Designing a minibinder for an IrrE N-terminal-like domain

The target is an IrrE N-terminal-like domain-containing protein from Bacteroidota.

Target sequence: MAPVKLRYGFKAEAERISTKLREEVGVHPCAKLCAFALAKHLNLTVYKATEFLTDETSLSLLEGTNGYKNEWSALTMLNKDDKRIIIYNPFNSEVRQQSDLMHEIAHVICKHELSNETLTFKVPFGMREYNPIQEEEAKCLGSSLQLSKPSLYWARKRNLTHEQISQVFNASVEMVRYRMAMTGIYKKK

Starting binder: MVRLIFRGERNTIALFERALRRDPVSILRRLGVNADPSDVRIYTEPGASGRDYLYVEVSRVLR

Co-folded model of the target and the binder:
Amino acid sequence: MAPVKLRYGFKAEAERISTKLREEVGVHPCAKLCAFALAKHLNLTVYKATEFLTDETSLSLLEGTNGYKNEWSALTMLNKDDKRIIIYNPFNSEVRQQSDLMHEIAHVICKHELSNETLTFKVPFGMREYNPIQEEEAKCLGSSLQLSKPSLYWARKRNLTHEQISQVFNASVEMVRYRMAMTGIYKKK
Amino acid sequence: MVRLIFRGERNTIALFERALRRDPVSILRRLGVNADPSDVRIYTEPGASGRDYLYVEVSRVLR
């Protein structure tokens, strides 16, 4: 069964967006783009989950301690003033915080969020707009923001291992492999 | 009426919903919304690819 297909040209668009945003933030095309810096540039408010979740049980869930598994990633919300907010788990590794934020930022850039549509009816009650392509778009763009083609070429030229690339760009080894497969920019052993 | 919409992974939404149901007034205040608990309605709806929606509706905002 084939995965959900991105529209024609989306991968190239994601690369252009990643390059443009690096320039706007003042980051070299080959350099790491910090998700927190990007969020600030886009006027996104970022909260730690611990600003809302303060009881012992909630903290144990966020930390993944006392028999609980850490299953909190990040979430977005639209507040009463239509300002976009991201809430992330500060107990997650730096790498996971970056990928979680970039994924939610990608949804914002692609305009995937549902706004309050009480003024304009779009779907019948009990049904929500379902578009599996949105998650694929967010994954593609979010990964391009973390690991641009120039970053991957730079890393290949320096013969970095997957683990070294992961360290340099604050991205998981799994993300490095994904980006290499998606771009066709493979490291020779 | 004020309506807040949260979107995220199913487990993340479930954990945030639990916290909201335990103390909605405190969380809403930190988000800039003052409300009596009796005026707050909280519900979730399933979304695509394991991402859910959490709605918080406040029928009457105080102050």

All structures and effects described here are computed predictions that have not been checked by measurement.

True or false: the binder substitutions Phe6→Gln and Phe16→Leu strengthen binding to the target.

Prediction: False; binding gets much weaker. In the starting design, Phe6 on the first strand rests against target Leu75 and Met77, while Phe16 on the first helix meets target Phe52, Trp72, Leu75 and Ile87. The new design cannot be placed reliably. Removing both rings from this hydrophobic patch probably costs too much packing.

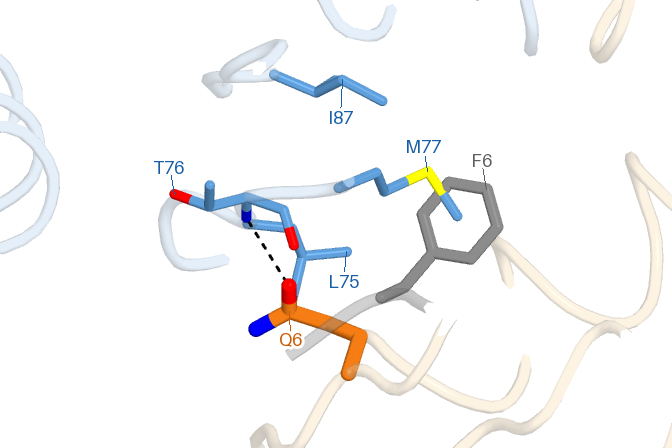
Phe6→Gln near target Leu75, Met77 and Ile87, with the old side chain gray, the new one orange and target residues blue. Each close-up shows one of several predicted models, with close polar atoms joined by dashes; some don't hold up in repeat predictions, and the text doesn't count them.

Would passing over Gly32→Glu with Arg51→Ala mean missing a better binder?

Prediction: No, it binds about the same. Glu32, in a loop, only grazes target Lys80. Ala51 gives up the third strand's salt bridges to target Glu104 and Glu135, although binder Arg7 now pairs with Glu135, which may partly compensate. The starting design remains the running best.

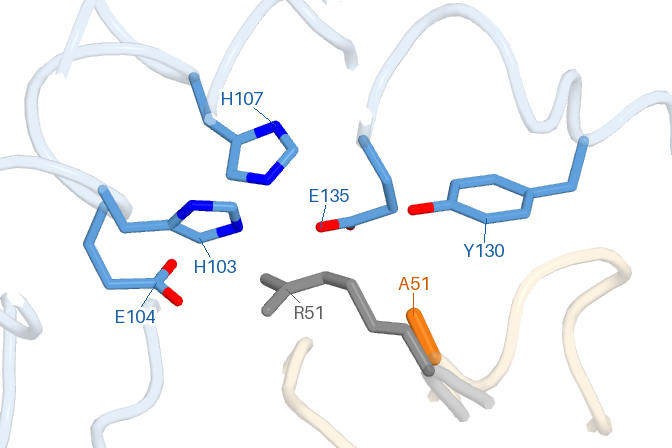
Arg51→Ala near target Glu104, His107 and Glu135.

What consequence do Arg3→Asn and Phe6→Arg have for binding?

Prediction: Binding becomes much weaker, and no dependable pose emerges. Binder Arg3 had no stable contact to lose, so suspicion falls on position 6, where a charged side chain replaces the ring lying on target Leu75 and Met77.

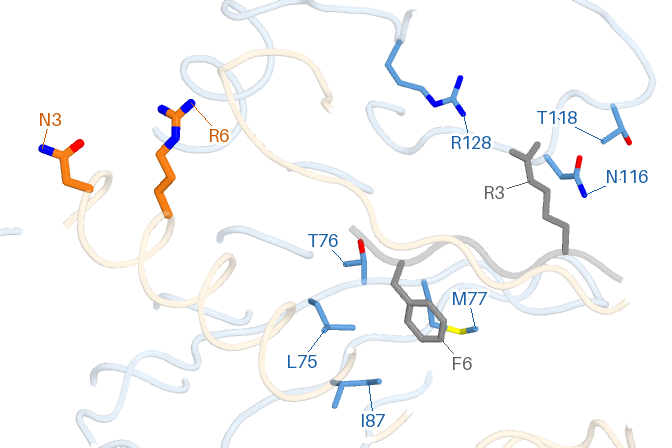
Phe6→Arg and Arg3→Asn laid onto the earlier pose, near target Leu75, Met77, Asn116 and Arg128.

Does the Arg7→Tyr design lose affinity for the target?

Prediction: Yes, affinity is lost. Tyr7 keeps the first strand's backbone pairing with target Thr76, but lacks the arginine's hydrogen bond to the backbone of target His112. Binder Tyr53 also leaves target Leu114. In this pose, the new ring seems to find nothing to make up for those losses.

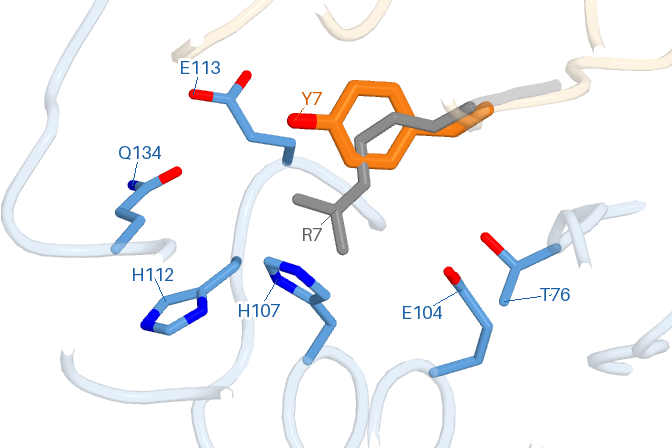
Arg7→Tyr near target Thr76, His107, His112 and Glu113.

True or false: Thr12→Asn with Phe16→Met strengthens binding.

Prediction: True, binding improves. Thr12, on the first helix, hydrogen bonded to target Glu71 and Ser73. Asn12 instead bonds to target Trp72, Ser73 and Ala74, largely through their backbone, which suits an amide that can both donate and accept. Met16 trades the phenylalanine's broad contacts for target Leu53, and the pose shifts, bringing binder Phe6 against target Ile87. Neither substitution can be credited alone, and both carry into the new running best.

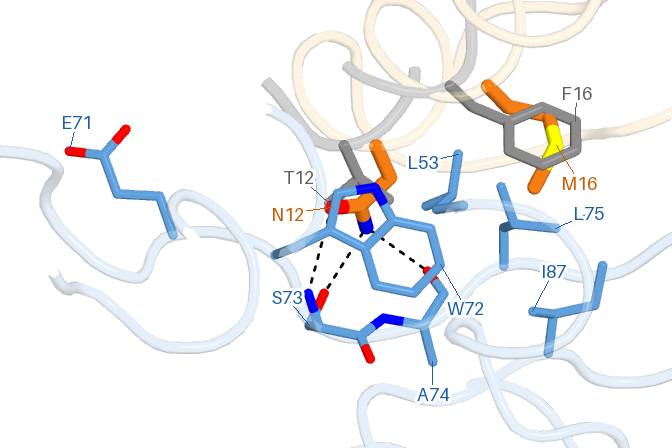
Thr12→Asn and Phe16→Met near target Leu53, Trp72, Ser73 and Ala74.

Is Ala19→Tyr with Ala48→Leu worth keeping in the panel?

Prediction: No, drop it; binding declines sharply and the pose becomes uncertain. Ala19 on the first helix sat just within reach of target Leu53, and Ala48 in a loop lay against target Asn131. Either larger side chain could be crowding the interface.

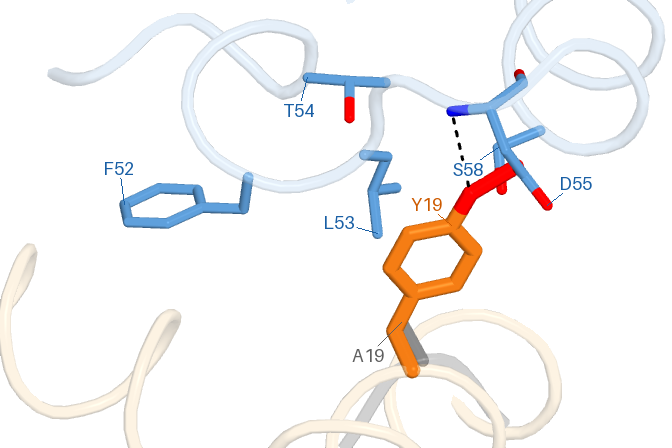
Ala19→Tyr near target Phe52, Leu53 and Asp55.

How do Arg3→Gln and Met16→Ile affect binding?

Prediction: Binding becomes weaker. Gln3, like the arginine, only brushes the target around Leu78 and Asn79. Ile16 keeps target Leu53 and adds Trp72, but binder Leu4 loses target Lys80 and binder Arg51 loses its hydrogen bond to target His107. The stiffer, branched isoleucine may seat the helix less well, though its effect is not isolated.

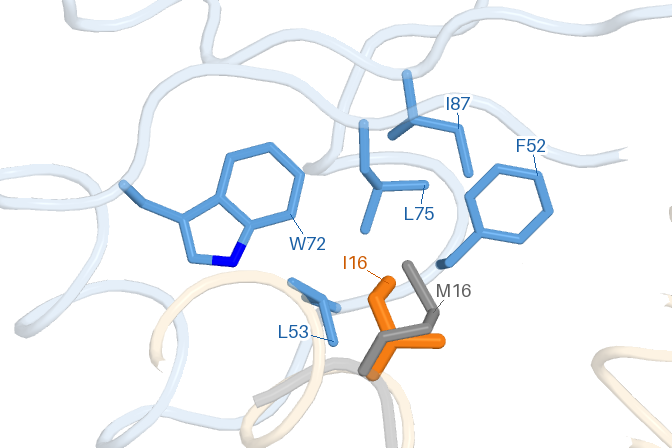
Met16→Ile near target Phe52, Leu53 and Trp72.

Does Ala19→Arg cost the binder affinity?

Prediction: Yes, a great deal, and the model finds no convincing complex. Target Asp55 is nearby, but a possible charge partner is apparently not enough. Together with the tyrosine design, this suggests that the helix has little room at position 19 beside target Leu53.

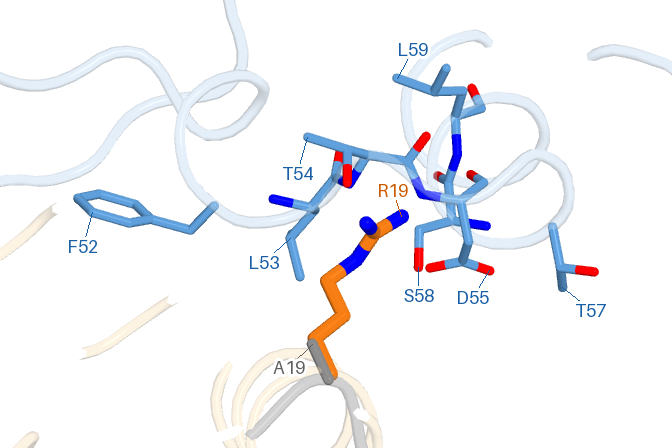
Ala19→Arg laid onto the earlier pose, near target Leu53, Asp55 and Ser58.

True or false: Arg22→Ile with Ala48→Pro strengthens binding.

Prediction: True, binding improves. Ile22 gives up the first helix's salt bridge from this position to target Asp55 and makes no lasting contact. Where Ala48 simply lay against target Asn131, Pro48 forms a backbone hydrogen bond with it, perhaps because proline steadies the loop. Binder Leu31 also gains a backbone hydrogen bond to target Asn79. The pair joins the running best, with the credit undivided.

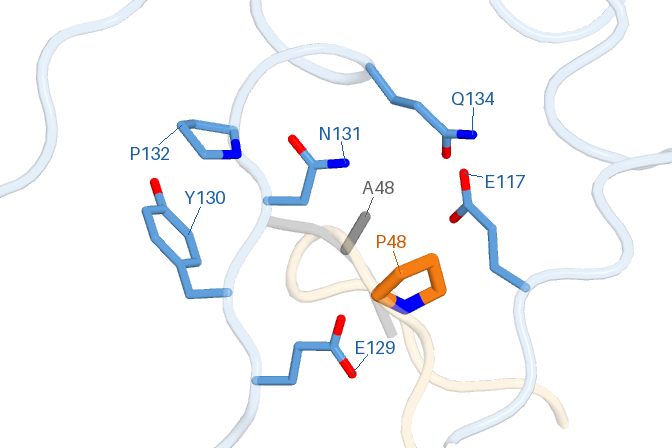
Ala48→Pro near target Tyr130, Asn131 and Gln134.

Would skipping Leu15→Gln with Leu31→Lys mean missing a better binder?

Prediction: No; binding declines steeply. Leu15 sat among target Leu53, Ser58, Leu61 and Trp72, and glutamine holds only Leu61 and Trp72. Leu31, on the second helix, covered target Phe52 and Met77, whereas lysine makes only glancing contact and loses the bond to target Asn79. Polar side chains probably suit these greasy surfaces poorly.

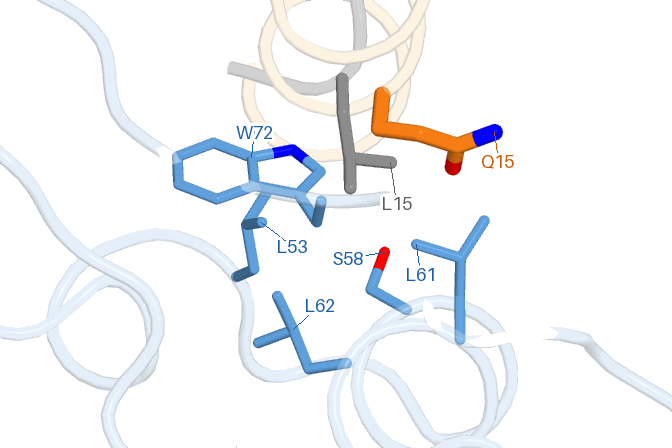
Leu15→Gln near target Leu53, Leu61 and Trp72.

What do Arg3→Leu and Pro48→Asn do to binding?

Prediction: Binding becomes weaker. Leu3 remains at the fringe of the interface, while Asn48 loses the backbone bond to target Asn131 and only skims target Glu129 and Tyr130. Binder Val2 and Val33 also leave target Lys80. A looser loop is one plausible cause.

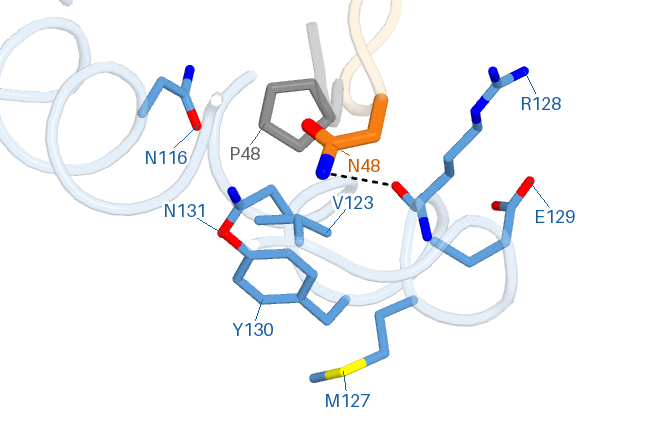
Pro48→Asn near target Glu129, Tyr130 and Asn131.

Does the design with Ser49→Gly and Arg51→His lose affinity?

Prediction: Yes, affinity is lost. Binder Arg51 formed salt bridges with target Glu104 and Glu135 and hydrogen bonds with target Thr76 and His107. The shorter, mostly neutral histidine holds only Glu135. Gly49 touches little, as did the serine, but may loosen the loop. Since an earlier design tolerated Ala51, the lost salt bridges may not be the whole explanation.

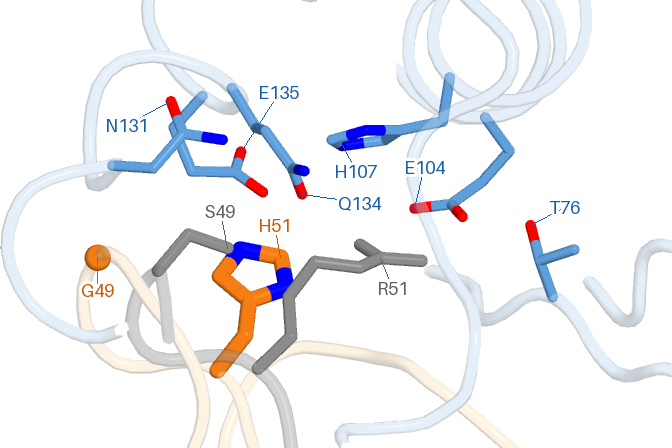
Arg51→His and Ser49→Gly near target Glu104, His107 and Glu135.

True or false: Asn12→Ser with Pro48→Arg strengthens binding.

Prediction: False; binding gets much weaker. Ser12 keeps bonds to target Trp72 and the Ser73 backbone, but loses those to Ala74 and the Ser73 side chain. Arg48 drops the bond to target Asn131 and sits loosely by target Arg128, a like charge. Both sites give up hydrogen bonds, so either could be responsible.

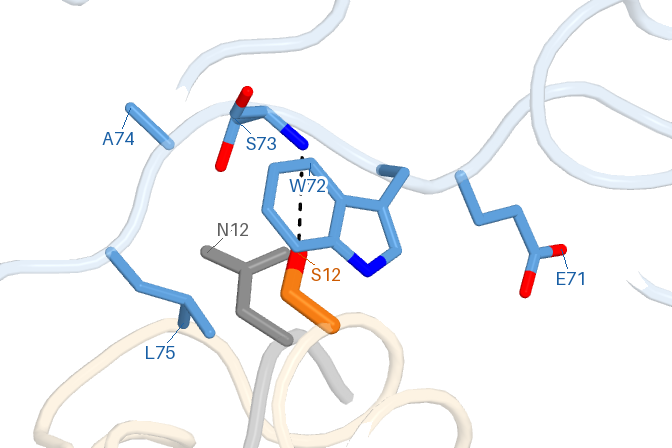
Asn12→Ser near target Trp72, Ser73 and Ala74.

Does Arg18→Gly with Ser49→Pro deserve a place in the panel?

Prediction: No, drop it; binding falls a long way. Binder Arg18 formed a salt bridge with target Asp55, lay against Thr57 and hydrogen bonded to Ser58. Glycine does none of this and tends to destabilize helices. Pro49 also loses the serine's light contacts around target Asn131 and Glu135.

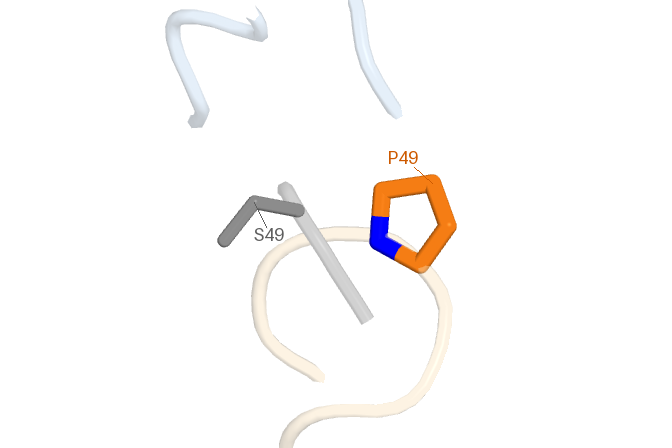
Ser49→Pro, with the old binder laid onto the new pose and no target residue close enough to draw.

What consequence does Arg7→Tyr have for binding in the current running best?

Prediction: Binding becomes stronger. Arg7 touched target Glu113 and bonded to its backbone. Tyr7 retains the strand pairing with target Thr76, lays its ring against Thr76, His107, His112 and Glu113, and hydrogen bonds to Gln134. Binder Arg3 gains a salt bridge to target Glu117, although binder Glu9 approaches the like-charged target Glu135. This substitution hurt the starting design, so the intervening changes have probably positioned the strand to let the ring fit. Tyr7 enters the running best.

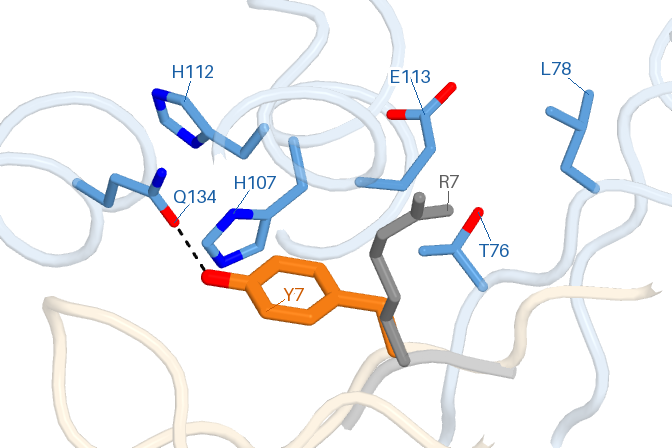
Arg7→Tyr near target Thr76, His107, His112, Glu113 and Gln134.

Do Met16→Phe and Ser49→Ala cost affinity?

Prediction: Yes, the loss is large. Met16 lay on target Phe52 and Leu53, whereas the restored phenylalanine contacts Leu75. Ala49 moves from target Glu135 to Asn131. The binder's first strand loses contacts with target Leu78, Lys80 and Glu117, hinting that the original ring no longer suits this pose, though Ala49 may contribute.

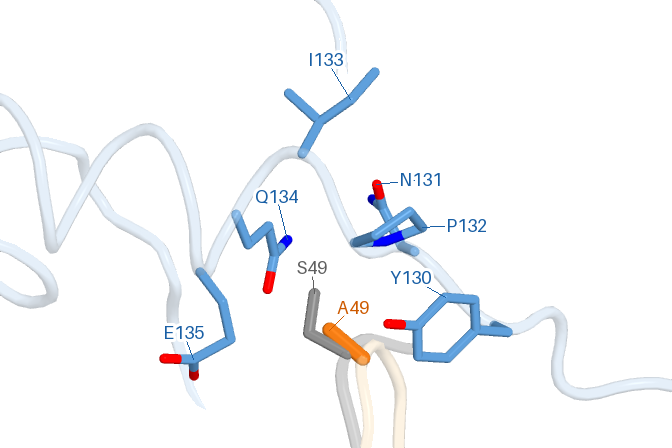
Ser49→Ala near target Asn131, Gln134 and Glu135.

True or false: Met16→Trp strengthens binding.

Prediction: False; binding gets weaker. Tryptophan loses target Phe52 but spreads across target Ala49, Leu53, Leu62, Trp72, Leu75 and Ile87. Meanwhile, binder Tyr7 no longer lies against target Thr76 and His112, and binder Leu4 leaves target Lys80. The bulky ring seems to gain local contact at the expense of the strand's fit.

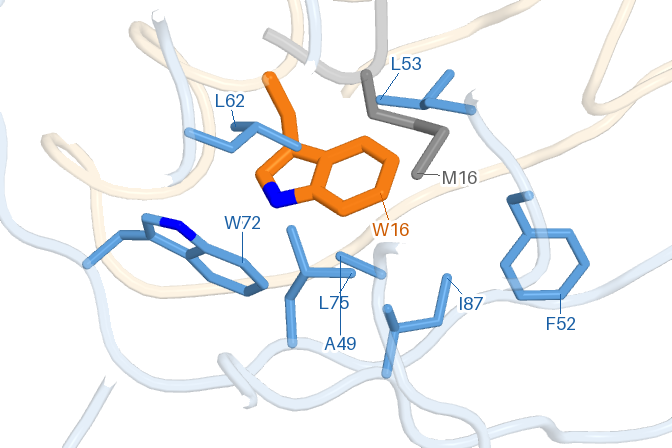
Met16→Trp near target Phe52, Leu53, Trp72, Leu75 and Ile87.

Would leaving out Leu31→Ile mean missing a better binder?

Prediction: No, drop it; binding declines. Isoleucine still covers target Phe52 and Met77, but the backbone hydrogen bond to target Asn79 disappears. Branching close to the backbone may disturb the second helix, although the contacts explain this loss only in part.

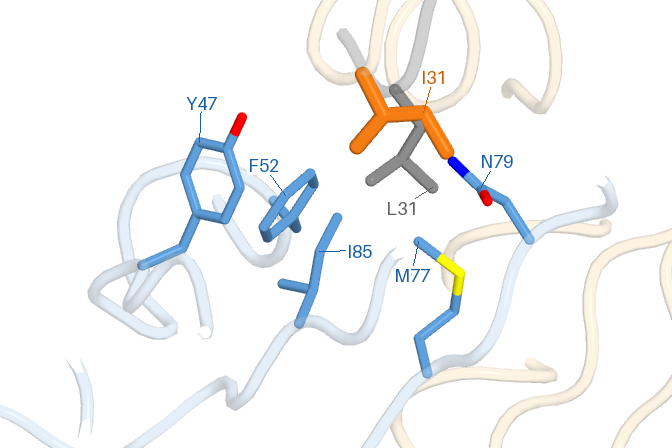
Leu31→Ile near target Phe52, Met77 and Asn79.

The best design overall carries Arg7→Tyr, Thr12→Asn, Phe16→Met, Arg22→Ile and Ala48→Pro. It is predicted to bind far better than the start, with a confidently modelled interface.

Final binder: MVRLIFYGERNNIALMERALRIDPVSILRRLGVNADPSDVRIYTEPGPSGRDYLYVEVSRVLR

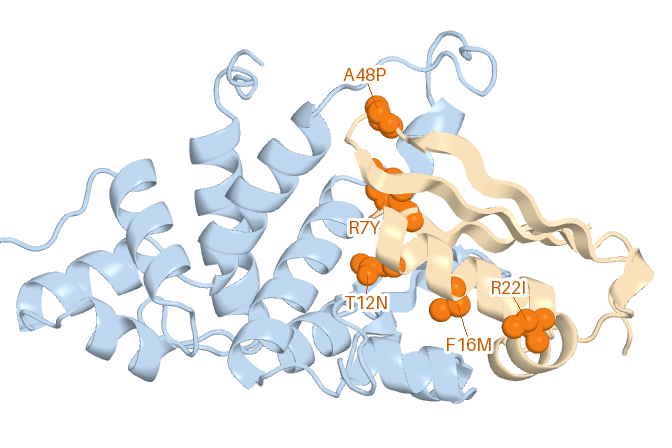
The final complex, with the target pale blue, the binder pale orange and side chains that differ from the start as orange spheres.

The predictions favor a binder whose first strand pairs with target Thr76 and Leu78 through the backbone of positions 7 and 5. Around that strand they favor hydrophobic side chains: Phe6 on target Met77 and Ile87, Leu15 on Leu53, Leu61 and Trp72, a flexible Met16 on Phe52 and Leu53, and Leu31 on Phe52 and Met77. Tyrosine suits position 7, beside target His107 and His112, but only once the rest of the binder accommodates it.

At the polar edges, the favored residues are Asn12 for target Trp72 through Ala74, Arg18 for target Asp55, and Pro48 in the loop beside target Asn131 and Gln134. Arg51 complements target Glu104 and Glu135, though one design manages without it. Several of these preferences rest on paired substitutions and are therefore tentative.

The predictions argue against polar or charged residues at binder positions 6, 15 and 31, large side chains at 19, and glycine at 18. In the final pose they also disfavor aromatic rings at 16, and even the modest change to isoleucine at 31.